# Minibinder variants against ribonuclease P protein component

Target, ribonuclease P protein component: MDILVPLTENHEYKRVYARGKSAVRPALVLYCLRNKKVKQARVGITASKKIGNAVKRNRARRLLRESIRVLYPQLKPGYDLVLVSRGRTPFANYQIVSSQLKSALEELGVLVALPKDKNSSAKTAEDDSERTSETGEETASVTKEELS

Starting binder: SLEDMTESELHNLIKKERRKIIKKYADLDDDIEKYEGFHLYIDTLLYDELMDRGIISFGGNGSEDEFEEYSEEQRKIIKKVMIKVLNILKKLQ

Co-folded model of the target and the binder:
Amino acid sequence: MDILVPLTENHEYKRVYARGKSAVRPALVLYCLRNKKVKQARVGITASKKIGNAVKRNRARRLLRESIRVLYPQLKPGYDLVLVSRGRTPFANYQIVSSQLKSALEELGVLVALPKDKNSSAKTAEDDSERTSETGEETASVTKEELS
Amino acid sequence: SLEDMTESELHNLIKKERRKIIKKYADLDDDIEKYEGFHLYIDTLLYDELMDRGIISFGGNGSEDEFEEYSEEQRKIIKKVMIKVLNILKKLQ
């Protein structure tokens, strides 16, 4: 239902890079900054020119956009996010990118916790397309976000 | 000395040096792509070094290996890497 709300201005990106927390994965870096003024998560997606030509950059952006679009209903409100591609992004498949993005979002606490109800027949959980990742998270605890 | 600091203290120093670098470069580059590349570099230093040494596993599809707790030897390596990263960050200033 929710349409992905983009970040559109360079100063918004710079603020997220400068003040936000980051989670690093082989195919992307996720930057995240709390923004209480927004009612939905806003998302910027970038592809570095170091990745390669326009075809590779467009593929990287497409992979990231597709991955975040699927997860968007699970994003907490009040956050500005920037998804930065890395050199491996255009060479990954969708499943890899989507899994790493979900893991990064979990690390930074941006995903809404899926309801865990003892009435498994409550049925409220089905609407969230919660194909919950089974082997999610766990980046070493060495990097607790930081660098703010 | 850096070798006497805990991992938590080293982590805090890395955060402090990162903030100094970010402030120093806040107005140096109007090119958003260069600004992004700068942050990407400093934010991935520790992660990439630990990954190169096998401390952090990232599986190609986001699956994690099971390093839920590090051995004493791995902790020594982590500390060494943190000191290396801190020195790199200081040189960038």

Every structure and outcome here is a computed prediction, and none has been measured.

## R19Y/E33D/F58H/Y70R

Applied to the starting binder, R19Y/E33D/F58H/Y70R is predicted to strongly disfavor binding. Beforehand, binder E33 forms a salt bridge with target K49 and binder F58 rests against target P26, while binder R19 and Y70 have no lasting contact. The variant cannot be placed reliably, so no single mutation takes the blame. The start remains the working design.

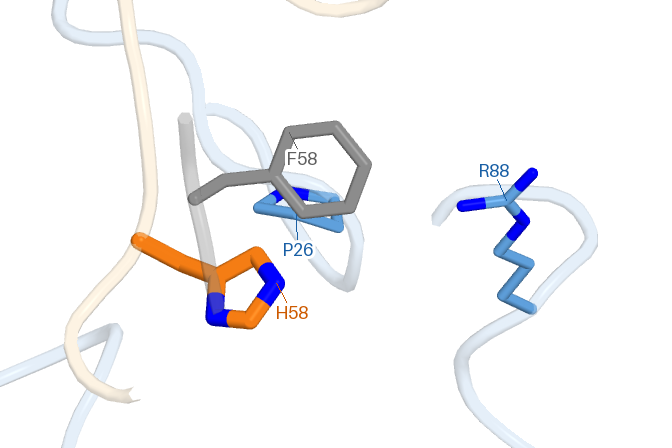
F58H overlaid on the earlier pose, with the old side chain gray, the new one orange and target P26 and R88 blue. Here and below, any dashes link polar atoms that lie close in one sampled model; the text counts only contacts that most of the models share.

## A26D

The A26D variant is expected to bind more strongly than the working design, and replaces it. Both alanine and aspartate, in the binder's first helix, only graze target K14, and the pose shifts. A negative charge near that lysine may help, though the contacts do not establish this.

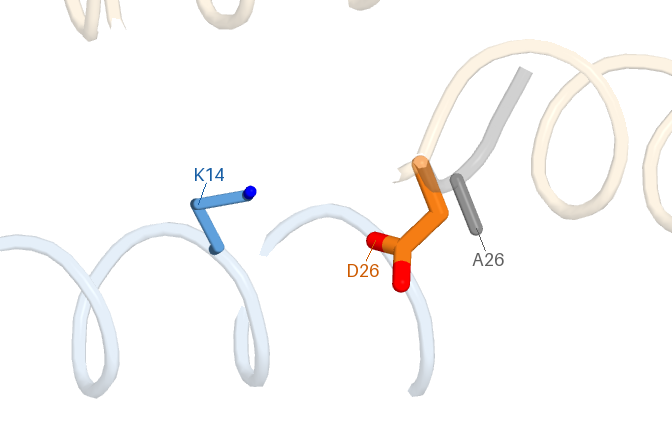
A26D with target K14.

## H39S/F58N

With H39S/F58N built in, the target is predicted to find the binder a tighter partner. In the second helix, serine keeps the backbone hydrogen bond to target Y31 and the packing against target Y17, but gives up histidine's bond to the Y17 backbone and its contact with target A18. In the binder's loop, N58 only brushes target P26 and Q100, where phenylalanine lay against R25 and P26.

The binder resettles and its I32 reaches target Y17, perhaps because a smaller residue 39 allows a closer fit. Both mutations carry forward.

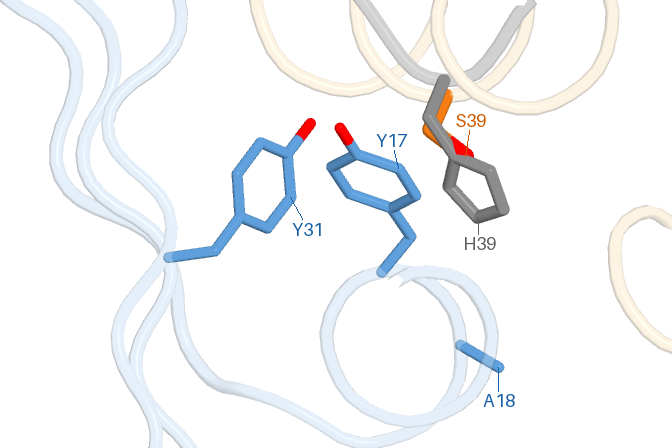
H39S with target Y17, A18 and Y31.

## I22R

With I22R, the modelled binder holds the target far less firmly. In the first helix, isoleucine touches target A18; arginine also lies against target Y17 and hydrogen-bonds to its backbone. As the pose shifts, however, binder R18 loses its bonds to the backbone of both residues. That loss may outweigh the gains, including a salt bridge from binder D30 to target K14. The mutation is set aside.

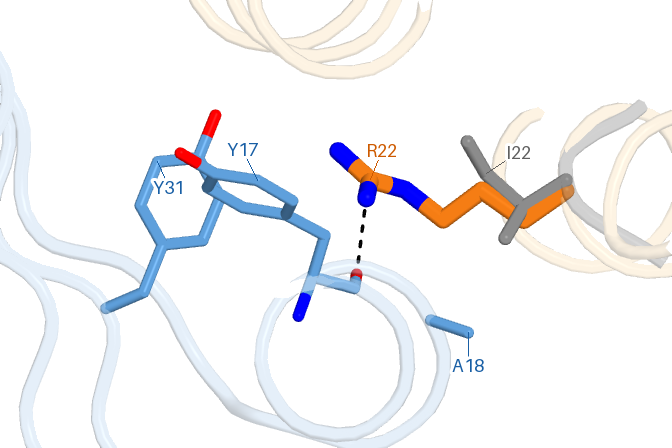
I22R with target Y17, A18 and Y31, the old binder overlaid on the new pose.

## S39A/D48K

The binder is changed by S39A/D48K, and the predicted result is severe impairment. Binder S39 had contacted target Y17 and Y31, and binder D48 had paired with target R86. No dependable pose emerges, but a lysine facing that arginine would plausibly turn attraction into repulsion. Neither mutation is kept.

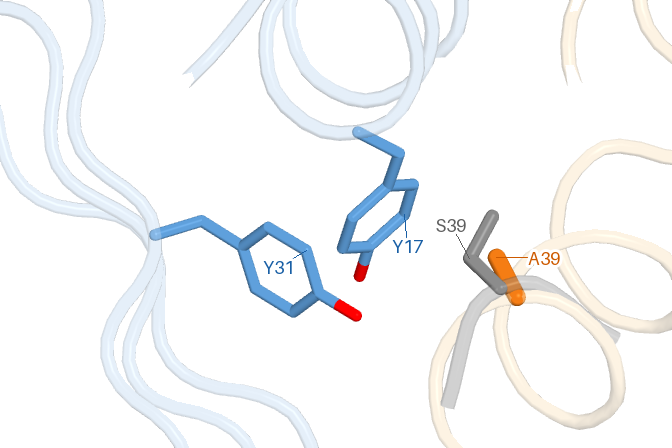
S39A on the earlier pose, with target Y17 and Y31.

## I22W/L40F/M51V/E64Y

For the I22W/L40F/M51V/E64Y variant, computed binding strength shrinks sharply. Binder W22 adds target Y17 to its contact with A18, and binder F40 adds target R86 to leucine's partners, V29 and V84. Binder residue 51 loses a faint touch on target P26, and residue 64 stays unengaged. Binder Y35 comes away from target Y17, suggesting that the added bulk displaces the helices. The working design stands.

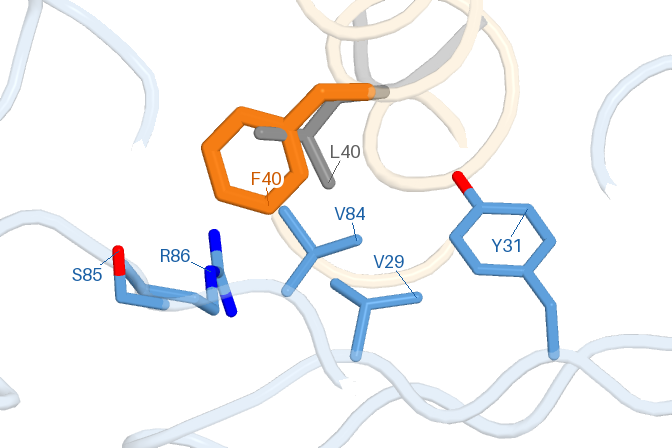
L40F with target V29, Y31, V84 and R86.

## D43V/Y47V

Applied to the working design, D43V/Y47V heavily disfavors predicted binding and is dropped. Binder D43 had hydrogen-bonded to target Y31, and binder Y47 had covered target V24, R25 and P26. The new arrangement is uncertain, but valine's side chain cannot make that bond and may be too short to cover that patch.

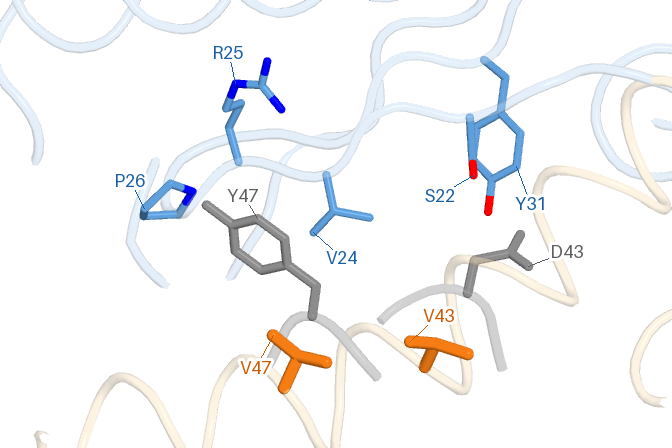
D43V/Y47V on the earlier pose, with target S22, V24, R25, P26 and Y31.

## I32N/Y35W

The I32N/Y35W variant is expected to bind much more weakly than the working design. Binder I32 had nestled among target N10, Y13, K14 and Y17, with binder Y35 sharing the last two. Without a trustworthy pose, lost hydrophobic packing and crowding by tryptophan both remain possible causes. Neither mutation carries forward.

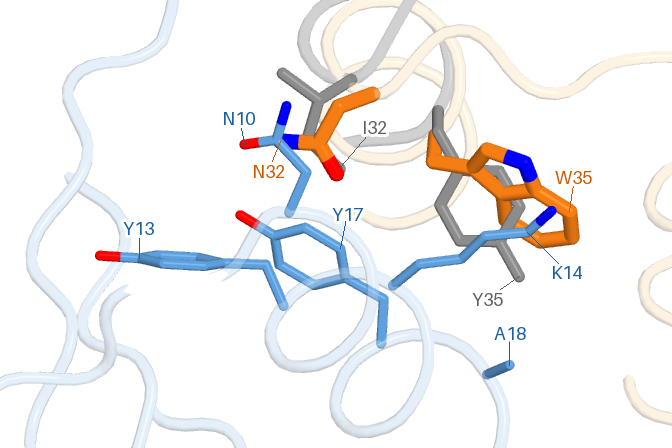
I32N/Y35W with target N10, Y13, K14, Y17 and A18.

## E33L

If E33L is introduced, the target is predicted to find the binder a far looser partner. Binder E33 only skims target K49 in the working design, and the variant has no reliable placement. Attraction to the lysine may matter, but so light a contact hardly explains the loss. Glutamate stays.

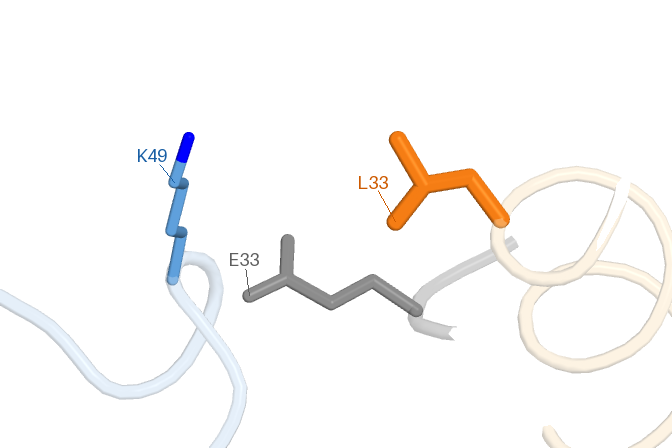
E33L on the earlier pose, with target K49.

## R18L/I32V/N58F/D65E

With R18L/I32V/N58F/D65E, the binder is computed to hold the target much less firmly. Leucine cannot reproduce binder R18's hydrogen bonds to the backbone of target Y17 and A18, and valine trims the well-packed binder I32. The two loop residues had only glancing contacts. The complex is too uncertain to separate these effects, and the set is discarded.

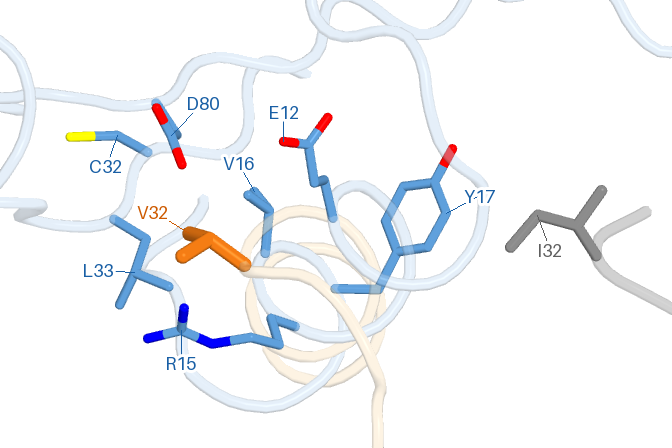
I32V on the earlier pose, with target residues including E12, R15, V16 and Y17.

## E33R/L40I/Y47E/G60S

The binder receives E33R/L40I/Y47E/G60S, and a large impairment of binding is predicted. No credible pose is available. Judging from the old one, binder R33 would bring like charge toward target K49, I40 would alter the fit against target V29 and V84, and E47 would put a charge on target V24 and P26. Binder G60 had no stable partner. None is retained.

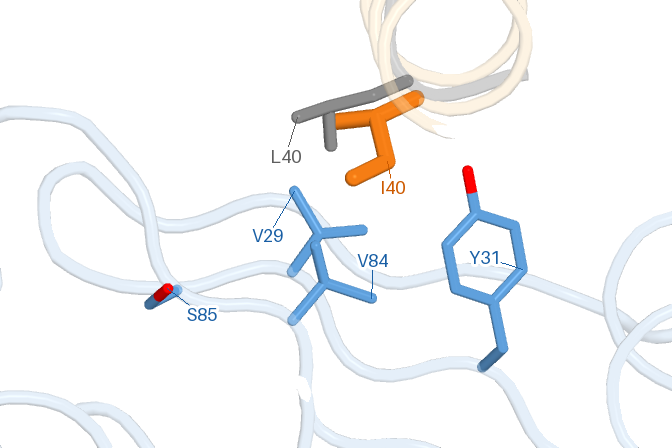
L40I on the earlier pose, with target V29, Y31, V84 and S85.

## S39A/N58F

For the S39A/N58F variant, predicted binding strength grows. Binder A39 loses contact with target Y17 but keeps its backbone bond to target Y31, and the backbone of binder L40 now bonds there too. Binder F58 settles against target P26 and Q100, which asparagine scarcely reached, and binder Y35 gains target A18.

Both mutations join the working design, with the credit undivided. Each appeared in an earlier losing set, which casts suspicion on their companions there, notably D48K.

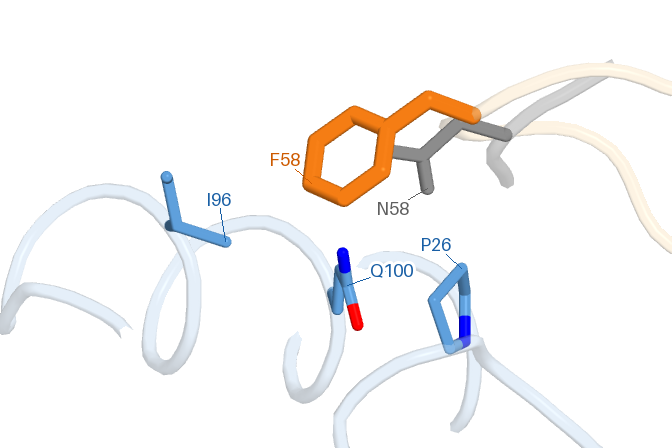
N58F with target P26, I96 and Q100.

## L40M/D43E

Applied to the working design, L40M/D43E is predicted to greatly disfavor binding and is not adopted. Binder L40 had sat on target V29 and V84, and both it and D43 had bonded to target Y31. The variant finds no convincing pose. Both mutations preserve chemical character while adding length, so exact fit may matter here.

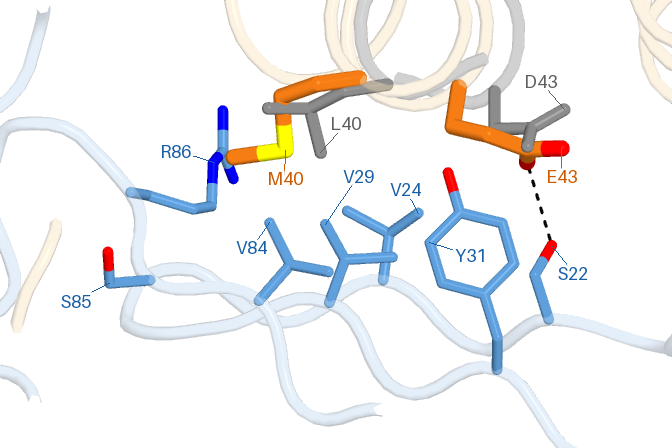
L40M/D43E with target S22, V24, V29, Y31 and V84.

## D43A/N61D

The D43A/N61D variant is expected to show far weaker binding than the working design, which stays. Alanine removes the carboxylate that bonded to target Y31, whereas binder N61 had no persistent contact. The new geometry is unresolved, but D43 is again a suspect.

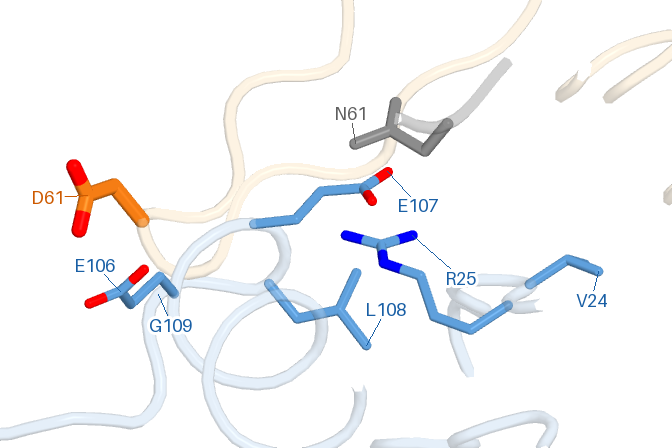
N61D on the earlier pose, with target V24, R25, E106 and E107.

## I32D/G37L

If I32D/G37L is engineered in, the modelled binder becomes a much looser partner. Binder D32 trades isoleucine's broad packing for a hydrogen bond to target N10 and a salt bridge to target K14. Binder L37 reaches target K50, where glycine had no partner. Meanwhile, binder D26 loses the salt bridge it had by now formed with K14, and binder L40 loses its backbone bond to target Y31. The new contacts seem poor compensation, and the pair is dropped.

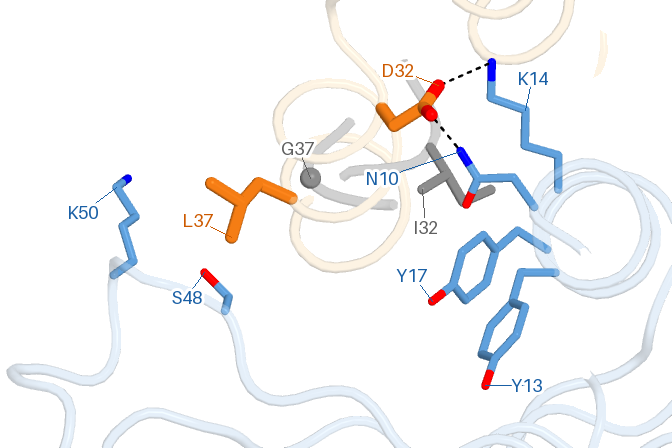
I32D/G37L with target N10, Y13, K14, Y17 and K50.

## K15R/I22R/D26A/G62Q

With K15R/I22R/D26A/G62Q, the binder is predicted to hold the target more firmly. Binder R15 makes a salt bridge to target E107 that lysine lacked. Binder R22 goes beyond isoleucine's contact with target A18, adding packing against Y17 and Y31 and hydrogen bonds to the backbone of Y17 and G20. Binder A26 exchanges the salt bridge to target K14 for packing and a backbone bond, and binder Q62 newly grazes target V24 and R25.

In the shifted pose, binder D43 gains target S22, and binder F58 gains target R88 and a backbone bond to Q100. Binder R18 again loses its bonds to the target backbone. Since I22R alone fared badly, its value appears to depend on the surrounding sequence. All four mutations carry forward.

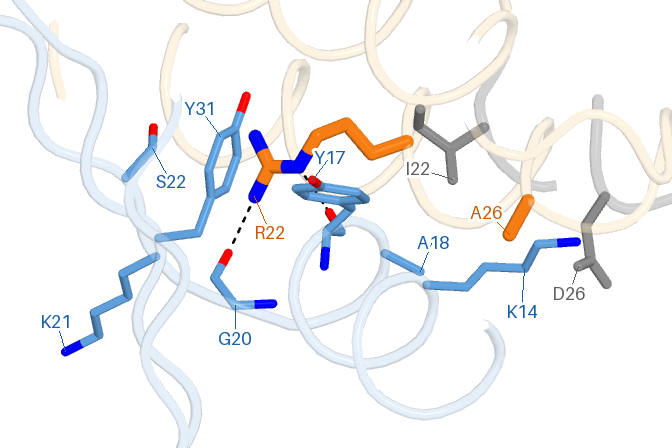
I22R/D26A with target K14, Y17, A18, G20 and Y31.

## Y35M/E36S/F58Y/S63D

The binder is changed by Y35M/E36S/F58Y/S63D, and computed binding is badly impaired. Binder M35 keeps target Y17 but loses K14. Binder S36 retains glutamate's hydrogen bonds to target Y17 and T46 but not its packing there or on V84. Binder Y58 still covers target P26 and R88 but loses A92 and the backbone bond to Q100, while residue 63 loses its faint contacts. Reduced packing is a plausible cause, and the working design is unchanged.

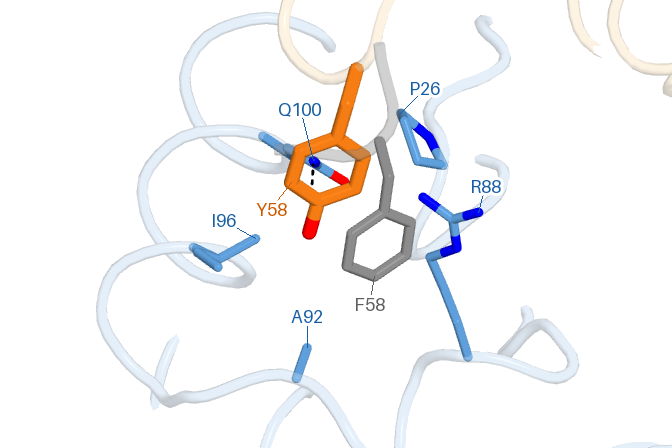
F58Y with target P26, R88, A92, I96 and Q100.

## Y47L

For the Y47L variant, predicted binding strength persists at about the same level. Leucine covers target V24, R25 and P26 as tyrosine does, suggesting that the ring is dispensable. The pose shifts: binder R19 gains bonds to the backbone of target R19 and G20, while binder A26 and E36 lose some packing. The working design keeps Y47.

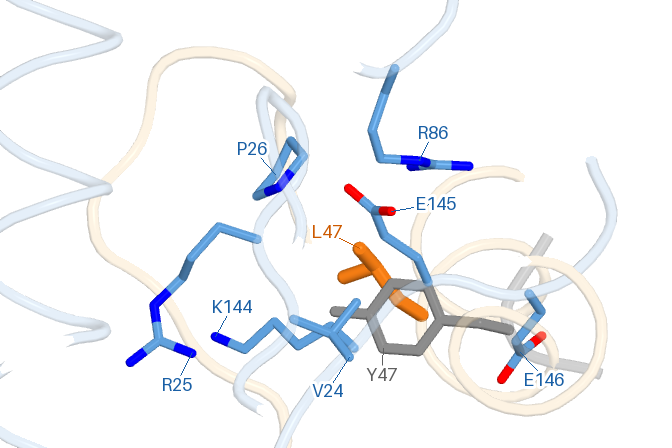
Y47L with target V24, R25, P26 and R86.

## The resulting design and the target's preferences

The best design overall comes from the K15R/I22R/D26A/G62Q variant. It differs from the start by K15R/I22R/H39A/G62Q and is predicted to bind far better, with a confidently modelled interface.

Final binder: SLEDMTESELHNLIRKERRKIRKKYADLDDDIEKYEGFALYIDTLLYDELMDRGIISFGGNQSEDEFEEYSEEQRKIIKKVMIKVLNILKKLQ

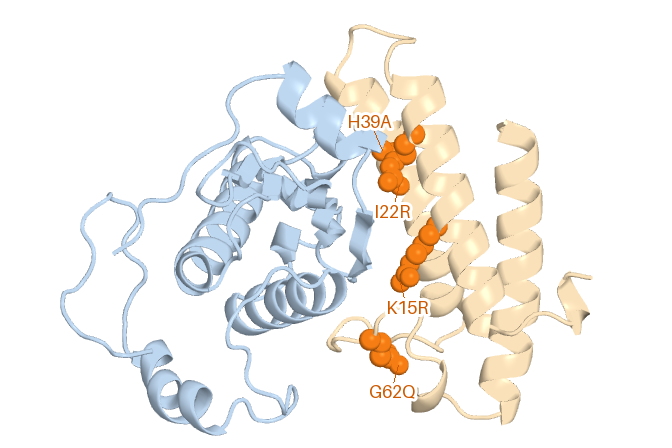
The whole final complex, with the target pale blue, the binder pale orange and side chains that differ from the start as orange spheres.

The predictions favor a binder whose second helix carries the interface. Its I32 and Y35 pack around target K14 and Y17, its L40 fits target V29 and V84, and its T44 meets target V24 and R86. Tyrosine or leucine at binder position 47 covers target V24 to P26. A small residue appears to suit position 39, where the bond to target Y31 comes from the backbone.

The favored acidic residues on that helix have specific partners: binder E36 bonds to target Y17 and T46, D43 to target S22 and Y31, and D48 to target R86. Binder E33 is also worth keeping, although its contacts do not show why.

Around this core, the predictions favor binder R15, R22 and A26 in combination, facing target E107, the backbone at Y17 and G20, and K14 respectively. In the binder's loop, F58 lies on target P26, R88 and A92, although asparagine there also featured in an improved variant. Binder N61 hydrogen-bonds to target R25, S99, Q100 and S103.

The predictions argue against polar residues at binder position 32, reshaping L40 or D43, shortening E36, reversing the charge at 48, and adding R22 in isolation. All but the last of these warnings are inferences from grouped mutations. Extra contacts alone are a poor guide, since several variants gain them while losing established ones and are predicted to bind far more weakly.